A binder for this site on the chemotaxis phosphatase CheX from Anaerosporobacter has to solve a problem of mixed chemistry. The surface is built from strands and neighboring loops, where aliphatic and aromatic side chains lie among charged groups and exposed backbone. Covering the nonpolar parts releases water, but any polar group buried along with them needs a new partner.

The target sequence was: MNQLTLDVGELFINIYKEVTAYLSCVELKDVLPFEVEGDCISGRIETKPDAPYDLVLFCCMSQELAKQIVNDMSNGNVSSQEDIIIYIKEYINIASGRAVSTINNHIGKSARFCIPEVQNGKLDIGATDRYESYASVFFRSEYGEMILKVAYTINCCLKLTDRV

The starting binder, a 118-residue nanobody, was: EVQLVESGGGLVQPGGSLTLSCAASGSTFSVYAMAWYRQAPGKKRELVAGISTGGRTDYMDSVKGRFTISRDNAKNSVYLQMNSLRAEDTAVYYCAAYNRGSQWRWYWGQGTLVTVSS

Modelled complex:
Amino acid sequence: MNQLTLDVGELFINIYKEVTAYLSCVELKDVLPFEVEGDCISGRIETKPDAPYDLVLFCCMSQELAKQIVNDMSNGNVSSQEDIIIYIKEYINIASGRAVSTINNHIGKSARFCIPEVQNGKLDIGATDRYESYASVFFRSEYGEMILKVAYTINCCLKLTDRV
Amino acid sequence: EVQLVESGGGLVQPGGSLTLSCAASGSTFSVYAMAWYRQAPGKKRELVAGISTGGRTDYMDSVKGRFTISRDNAKNSVYLQMNSLRAEDTAVYYCAAYNRGSQWRWYWGQGTLVTVSS
């Protein structure tokens, strides 16, 4: 009966933990809120303009954590910062893509993401007051920290499949 | 929007204790995760302790066992009990508030100075 109750924060916690453990040897632990200080790498991924709902995710992680994830994904074959950015794009795409697939299955819609944008340093998040809902997730690991910020407008129209 | 005012800072000898207080106003306090940060001269601001809306706490390693964060939702206040103070705890301490489900905005107090010296 509670098919309509989707905790977006918990969804992103679980999926990012699972994907990170699948792609790397890094264990993410969800923790209380903090700000990332120092050198970071940031990404943004958002649903396509014609998607049946809106979602944008911002990811900010310490450079050391990003390097470790990429080192594990590439079996140690990446040495340039430019290649690290490419791998982090793929990492965000895999994790956030699984999250959107779960949302799609839950609400019966089919949103897809645009290609992620990733850069060194913090991204300018800009104005997000156009979205109806927000979530944030804070991770710590042996190699550094990661923050996810999610803004979304999901018109959960009604026709969700009940299995009662 | 929440407004935060810290108090309780001062001069204390090594091994001493202080209690910092942070009073919140202007918004519903119970929806905020609360934290204490500190910044020493010439250093980056660092998270000292945090407390969730439901009372879960977390601490930086160097203060575990010495500092205790707590909150009193009836008084719209958060506290930092600091025991066994060391010279390296000298800093301006900031109260901070964060609502995970609201536009990702941090709210900051003005800070209170703690000086630990003989």
């Amino acid at each position: 009966m509670n098919q309509l109750t989707l905790d977006v924060g918990e969804l992103f916690i679980n999926i990012y933990k699972e994907v990170t453990a699948y792609l790397s040897c890094v264990e993410l632990k969800d923790v209380l809120p903090f700000e990332v200080e120092g050198d970071c790498i940031s990404g943004r991924i958002e649903t396509k303009p014609d998607a049946p709902y809106d979602l944008v995710l911002f990811c900010c992680m310490s450079q050391e954590l990003a390097k470790q994830i990429v080192n594990d994904m590439s079996n140690g074959n990446v040495s340039s910062q430019e290649d690290i950015i490419i791998y982090i794009k793929e990492y965000i795409n895999i994790a956030s893509g699984r999250a959107v697939s779960t949302i799609n299955n839950h609400i019966g819609k089919s949103a897809r993401f645009c290609i992620p944008e990733v850069q060194n340093g913090k991204l300018d998040i800009g104005a997000t007051d156009r979205y109806e809902s927000y979530a944030s997730v804070f991770f710590r690991s042996e190699y550094g920290e990661m923050i996810l910020k999610v803004a979304y407008t999901i018109n959960c129209c009604l026709k969700l499949t009940d299995r009662v | 929007e929440v407004q935060l005012v810290e108090s309780g800072g001062g001069l204390v000898q090594p091994g001493g204790s202080l209690t910092l207080s942070c009073a919140a106003s202007g918004s519903t306090f119970s929806v905020y995760a609360m934290a204490w940060y500190r910044q020493a001269p010439g250093k980056k601001r660092e998270l000292v302790a945090g407390i969730s809306t439901g009372g879960r706490t977390d601490y930086m390693d160097s203060v575990k066992g010495r500092f205790t964060i707590s909150r009193d939702n009836a008084k719209n206040s958060v506290y930092l009990q600091m025991n066994s103070l060391r010279a390296e705890d000298t800093a301006v301490y900031y109260c901070a508030a964060y609502n995970r489900g609201s536009q990702w905005r941090w709210y900051w107090g003005q800070g209170t100075l703690v000086t630990v010296s003989s």

Residues are numbered sequentially along each chain, without an antibody numbering scheme. Every structure and binding outcome here came from computation rather than experiment.

In the starting model, binder Ala33 in CDR1 lay against target Pro33, and binder Asp58 in CDR2 against target Leu32. CDR3 supplied the rest of the interface through Tyr98, Arg100, Gln103, Trp104 and Trp106. Each variant added one mutation to the best design so far and was compared with it.

The predicted effect of Y98R on binding was unfavorable. The binder's tyrosine had rested on target Pro33, Ser136 and Phe138 and hydrogen-bonded to Ser136. The arginine could not be placed reliably, so it is only an inference that a flexible cation suited this largely nonpolar patch less well than a ring. Tyr98 was kept.

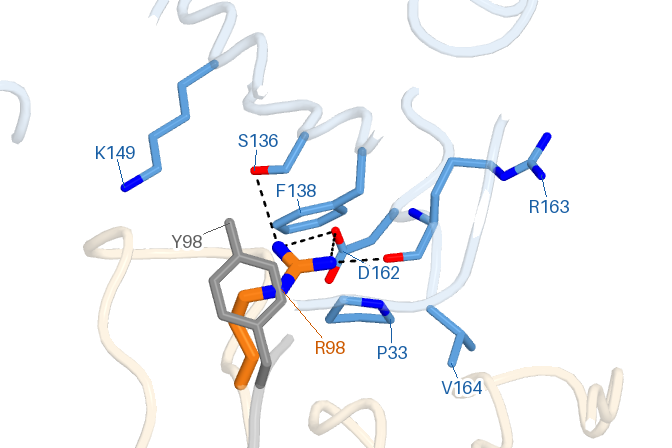
Y98R is shown with the old side chain in gray, the new one in orange and target residues, including Pro33, Ser136 and Phe138, in blue. Each close-up shows one of several predicted models, with close polar atoms joined by dashes; only those that persist from model to model count as bonds in the text.

For D58E, the predicted outcome was a gain of affinity. Aspartate had touched only target Leu32, whereas glutamate also reached Val31 and hydrogen-bonded to the Leu32 backbone. The extra methylene probably supplied useful reach while preserving the charge. The mutation was carried forward.

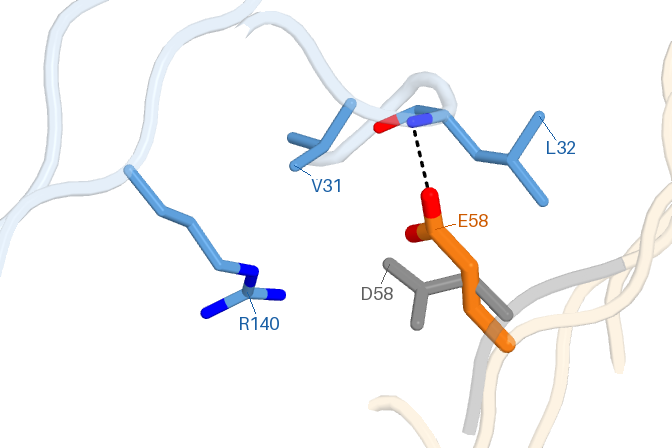
D58E is shown with target Val31, Leu32 and Arg140.

With A33D, modelled affinity improved greatly over the best design so far. Both side chains lay against target Pro33. Elsewhere, binder Arg100 gained a backbone-to-backbone hydrogen bond with target Ser136 and gave up its packing and salt bridge with target Asp162. The local contact did not explain so large a gain, although a change in the seating of CDR3 may have contributed. Asp33 joined Glu58 in the design.

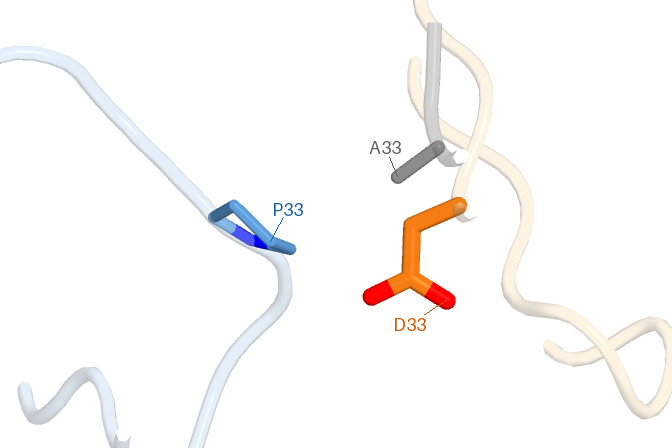
A33D is shown with target Pro33.

The computed effect of E58Q on binding was strongly unfavorable. Glutamine kept the contacts with target Val31 and Leu32, including the backbone hydrogen bond, and binder Arg56 gained a salt bridge to target Asp30. Since the amide is nearly the same shape as the carboxylate, the missing negative charge was the likely cause, perhaps because target Arg140 lay nearby. Glu58 stayed.

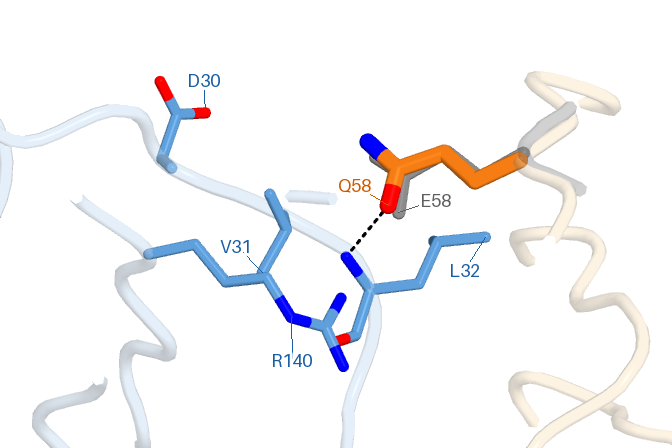
E58Q is shown with target Asp30, Val31, Leu32 and Arg140.

For W104Q, the prediction was a loss of affinity. The CDR3 tryptophan had nestled among target Phe58, Ile125, Thr128, Tyr134, Lys149, Val150 and Ala151, with a hydrogen bond to the Ala135 backbone. Glutamine hydrogen-bonded to Ala135, Ser136, Lys149 and Val150 but packed against only Tyr134 and Lys149, and neighboring CDR3 contacts shifted. The added polar bonds apparently could not repay the lost nonpolar burial, and the variant was dropped.

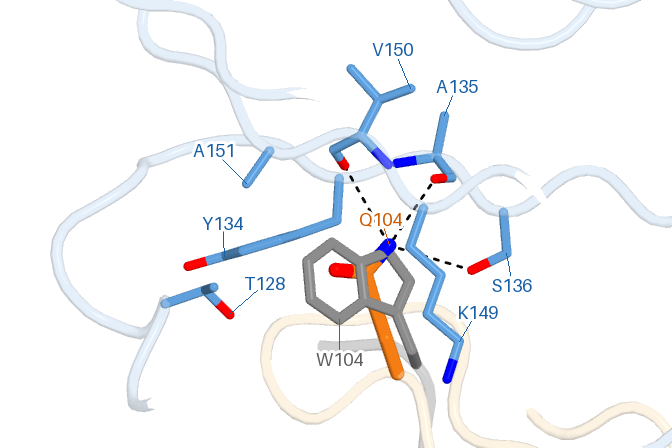
W104Q is shown with target Tyr134, Ala135, Ser136, Lys149 and Val150.

With G101K, expected affinity stayed about level with the best design so far. The CDR3 glycine had only grazed target Tyr134, while lysine formed a salt bridge with target Asp7. Such a pair can cost as much in desolvation and lost mobility as it returns, which may have happened here. The mutation was not adopted.

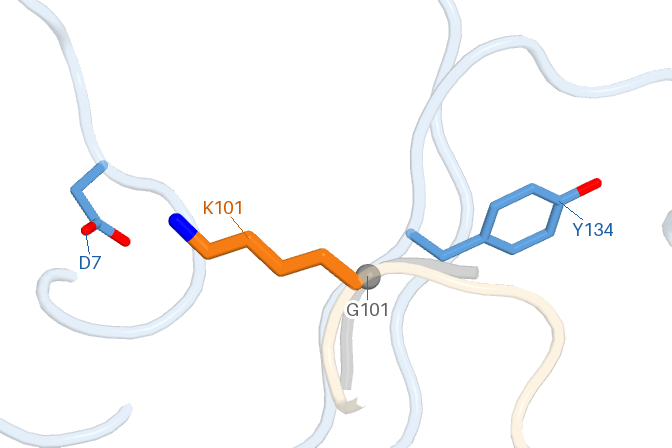
G101K is shown with target Asp7 and Tyr134.

The modelled effect of G101F on binding was unfavorable. Like glycine, phenylalanine made only glancing contact with target Tyr134, so the contacts offered no clear explanation. The ring may have added nonpolar bulk with nowhere to bury it. Gly101 remained.

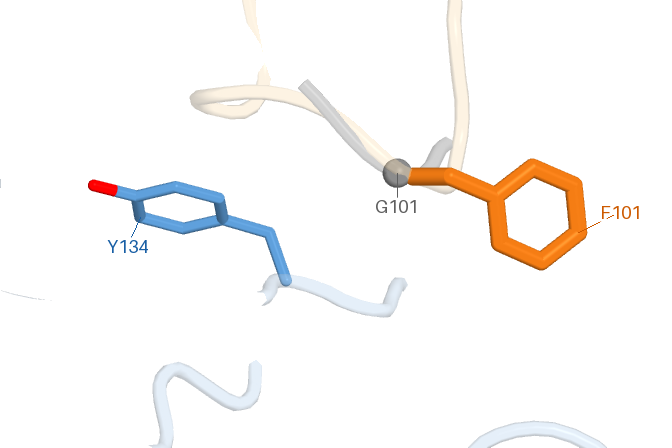
G101F is shown with target Tyr134.

For D33L, the predicted outcome was a large loss of affinity. Leucine still met target Pro33, while binder Trp106 lost contact with target Phe34 and binder Arg56 gained a salt bridge to target Asp30. Leucine branches much as aspartate does, which suggested that the carboxylate itself mattered. Asp33 was retained.

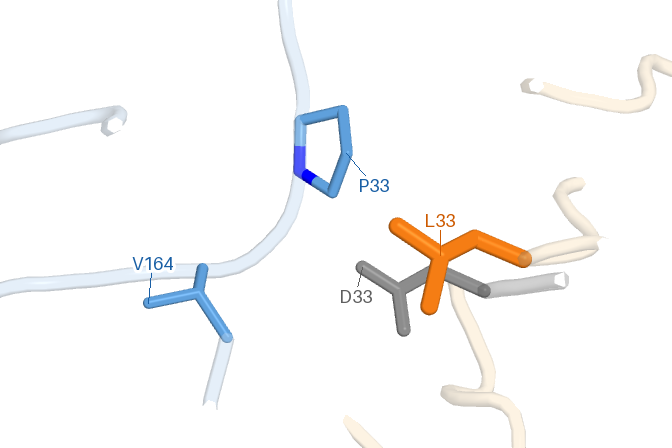
D33L is shown with target Pro33 and Val164.

With S52Y, computed affinity fell far below that of the best design so far. The CDR2 serine had scarcely reached target Leu32, whereas tyrosine lay against Val31 and Leu32 and hydrogen-bonded to their backbones. Binder Asp33 and Tyr37 also gained contacts with that loop, but binder Tyr98 lost its packing against target Ser136. The larger residue may have shifted the binder at the expense of its fit on the strands. Ser52 stayed.

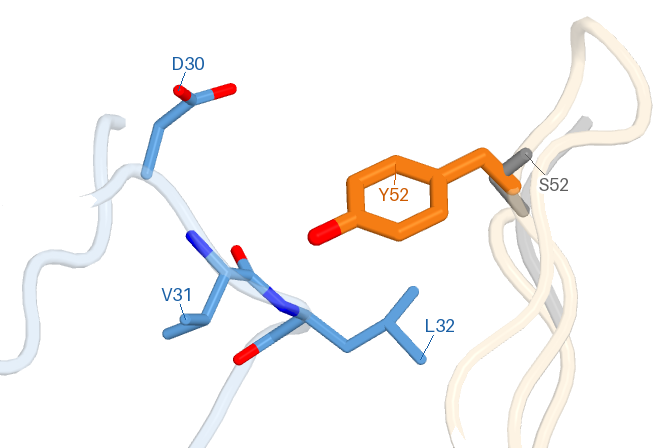
S52Y is shown with target Asp30, Val31 and Leu32.

The predicted effect of Y98T on binding was strongly unfavorable. Threonine reached target Pro33 but lost the tyrosine's contacts with Ser136 and Phe138. Binder Arg100 picked up target Phe138 while losing its hydrogen bond to the Val31 backbone, and binder Gln103 parted from target Asp129. A hydroxyl on a short side chain apparently could not replace a ring spanning loop and strand, so Tyr98 was kept.

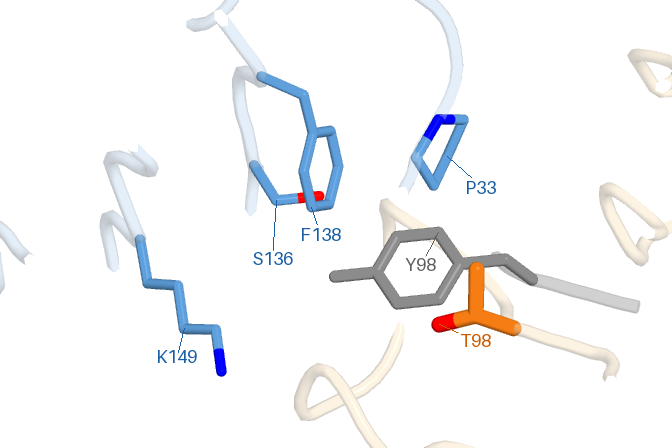
Y98T is shown with target Pro33, Ser136, Phe138 and Lys149.

For W104F, the computed outcome was a gain of affinity. Phenylalanine preserved the packing against target Ile125, Thr128, Tyr134, Lys149, Val150 and Ala151, giving up Phe58 and the hydrogen bond to Ala135. Binder Arg100 settled against target Ser136 and Phe138 and released the Val31 backbone. Taken with the glutamine variant, this suggested that aromatic packing mattered more here than hydrogen bonding, and that the smaller ring fitted more easily. Phe104 was carried forward.

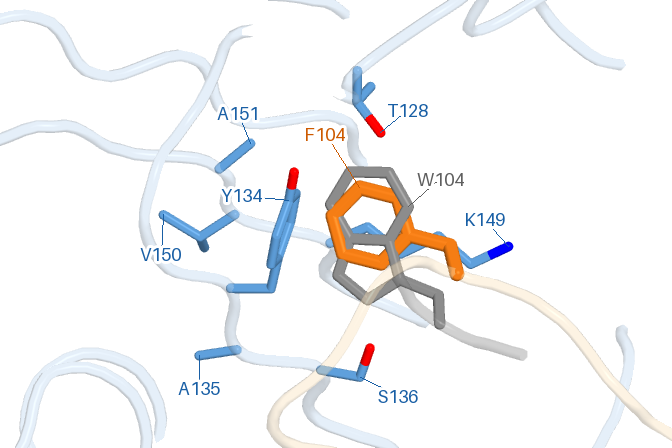
W104F is shown with target Thr128, Tyr134, Ala135, Lys149, Val150 and Ala151.

With D33P, modelled affinity dropped sharply from the best design so far. The new proline kept the contact with target Pro33 and added Val164. Binder Ser102 gained contacts around target Thr128, Asp129 and Tyr134, but binder Arg100 lost its hold on target Pro33 and Ser136. Removing the charge and constraining the CDR1 backbone may both have unsettled CDR3. The variant was set aside.

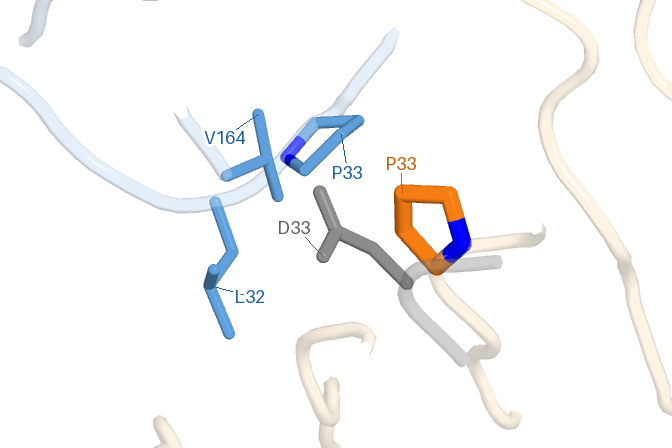
D33P is shown with target Leu32, Pro33 and Val164.

The expected effect of Q103M on binding was unfavorable. Both CDR3 side chains rested on target Asp129 and Tyr134, so the contacts did not account for the difference. An amide may simply be a better neighbor for those polar groups than a thioether. Gln103 remained.

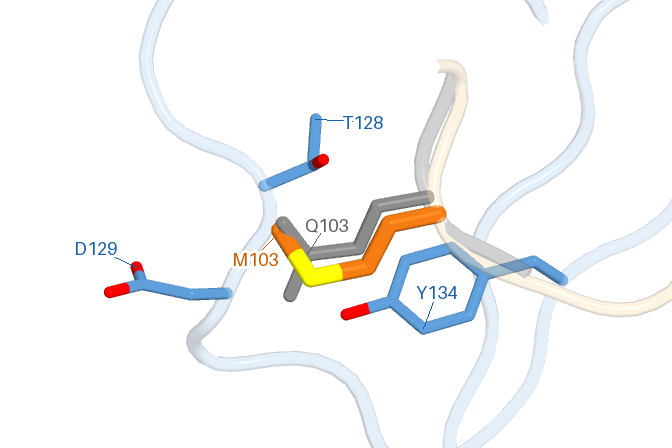
Q103M is shown with target Thr128, Asp129 and Tyr134.

For E58R, the prediction was a large loss of affinity. Arginine gave up the glutamate's packing and hydrogen bond at target Val31 and Leu32, and brought a positive charge close to target Arg140. Binder Arg56 also lost contact with target Leu32. Repulsion was a plausible cause, consistent with a position that favored both negative charge and sufficient reach. Glu58 was retained.

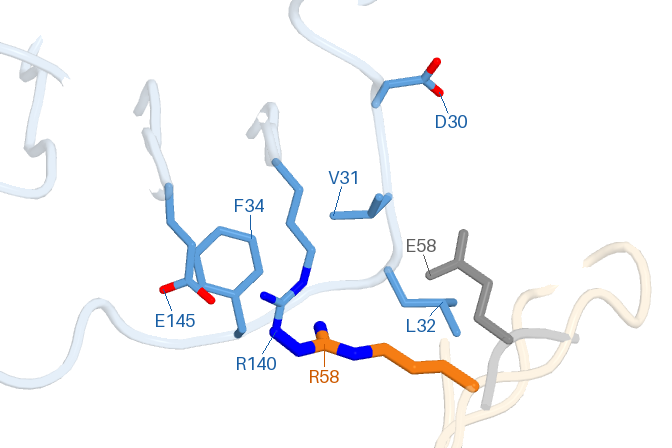
E58R is shown with target Val31, Leu32 and Arg140.

With I51L, predicted affinity declined relative to the best design so far. Neither isomer at this CDR2 position did more than brush target Leu32, but binder Arg56 lost its contact with that residue. The effect was probably indirect, with the altered branching changing how the loop was supported. Ile51 stayed.

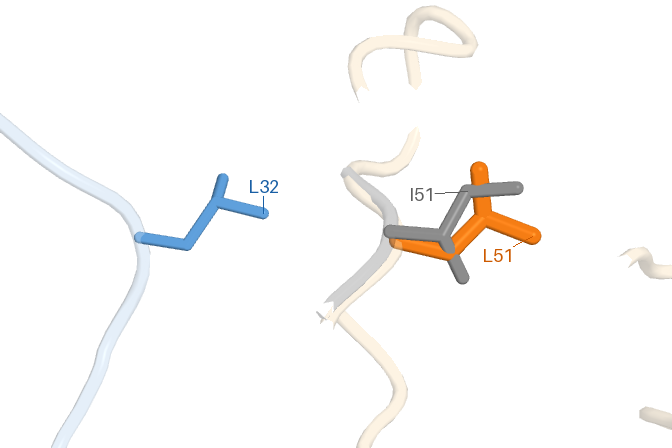
I51L is shown with target Leu32.

The computed effect of D33W on binding was strongly unfavorable. Tryptophan covered target Leu32 as well as Pro33, and binder Arg100 gained hydrogen bonds to target Val31 and Ser136, but binder Phe104 drew away from target Ile125. Alanine, leucine, proline and tryptophan had all fared much worse than aspartate, pointing to its charge or polarity more than to contact area. Asp33 was kept.

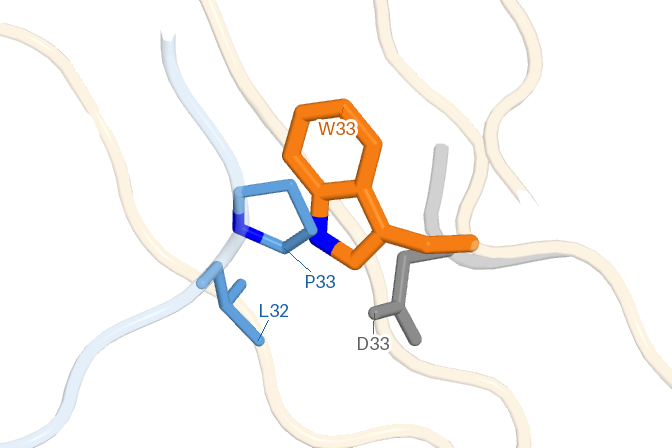
D33W is shown with target Leu32 and Pro33.

For R100P, the modelled outcome was a loss of affinity. Proline preserved the backbone-to-backbone hydrogen bond with target Ser136 but lacked the arginine's packing against Pro33, Ser136 and Phe138. The long side chain therefore seemed to contribute through the surface it covered. Arg100 remained in the binder.

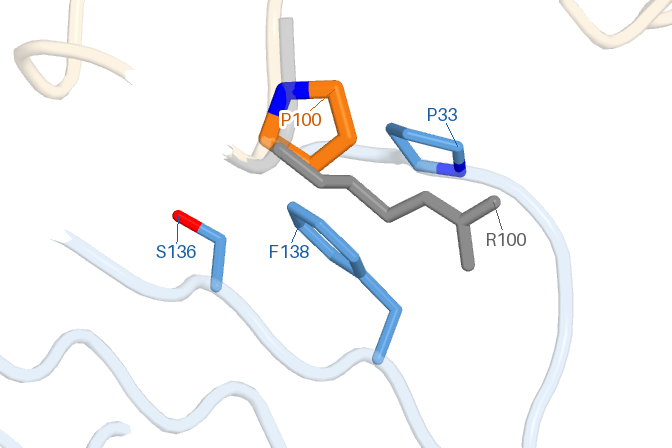
R100P is shown with target Pro33, Ser136 and Phe138.

The best design overall was A33D+D58E+W104F. It was predicted to bind far better than the starting nanobody, and its interface was modelled with confidence.

Its sequence was: EVQLVESGGGLVQPGGSLTLSCAASGSTFSVYDMAWYRQAPGKKRELVAGISTGGRTEYMDSVKGRFTISRDNAKNSVYLQMNSLRAEDTAVYYCAAYNRGSQFRWYWGQGTLVTVSS

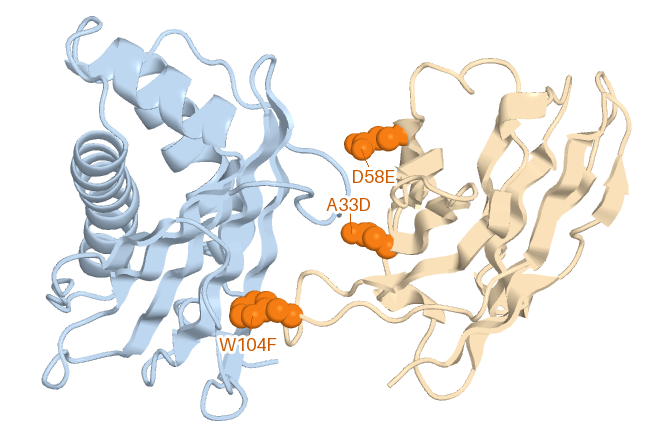
The whole final complex is shown with the target in pale blue, the binder in pale orange and the side chains changed by A33D+D58E+W104F as orange spheres.

The predictions favored a binder that held the target's Val31 to Glu35 loop and the adjacent strands together. At the loop, they preferred two acidic binder residues: aspartate at position 33, against target Pro33, and glutamate at position 58, long enough to reach the Leu32 backbone. Binder Arg56 and Trp106 also touched this loop, although neither was varied. Binder Tyr98 and Arg100 linked loop to strand, one with a hydroxyl-bearing ring and the other with a long side chain. Farther along, the models favored polar glutamine at binder position 103 and an aromatic ring at 104, with phenylalanine ahead of tryptophan.

The predictions argued against removing or reversing the binder's acidic charges at 33 and 58, shortening the side chains at 98 and 100, exchanging the ring at 104 for a polar group, adding aromatic bulk at 52 or 101, and altering the branching at 51. Extra contacts alone were a poor guide to predicted affinity, which appeared to depend more on suitable charge and size at the positions already carrying the interface.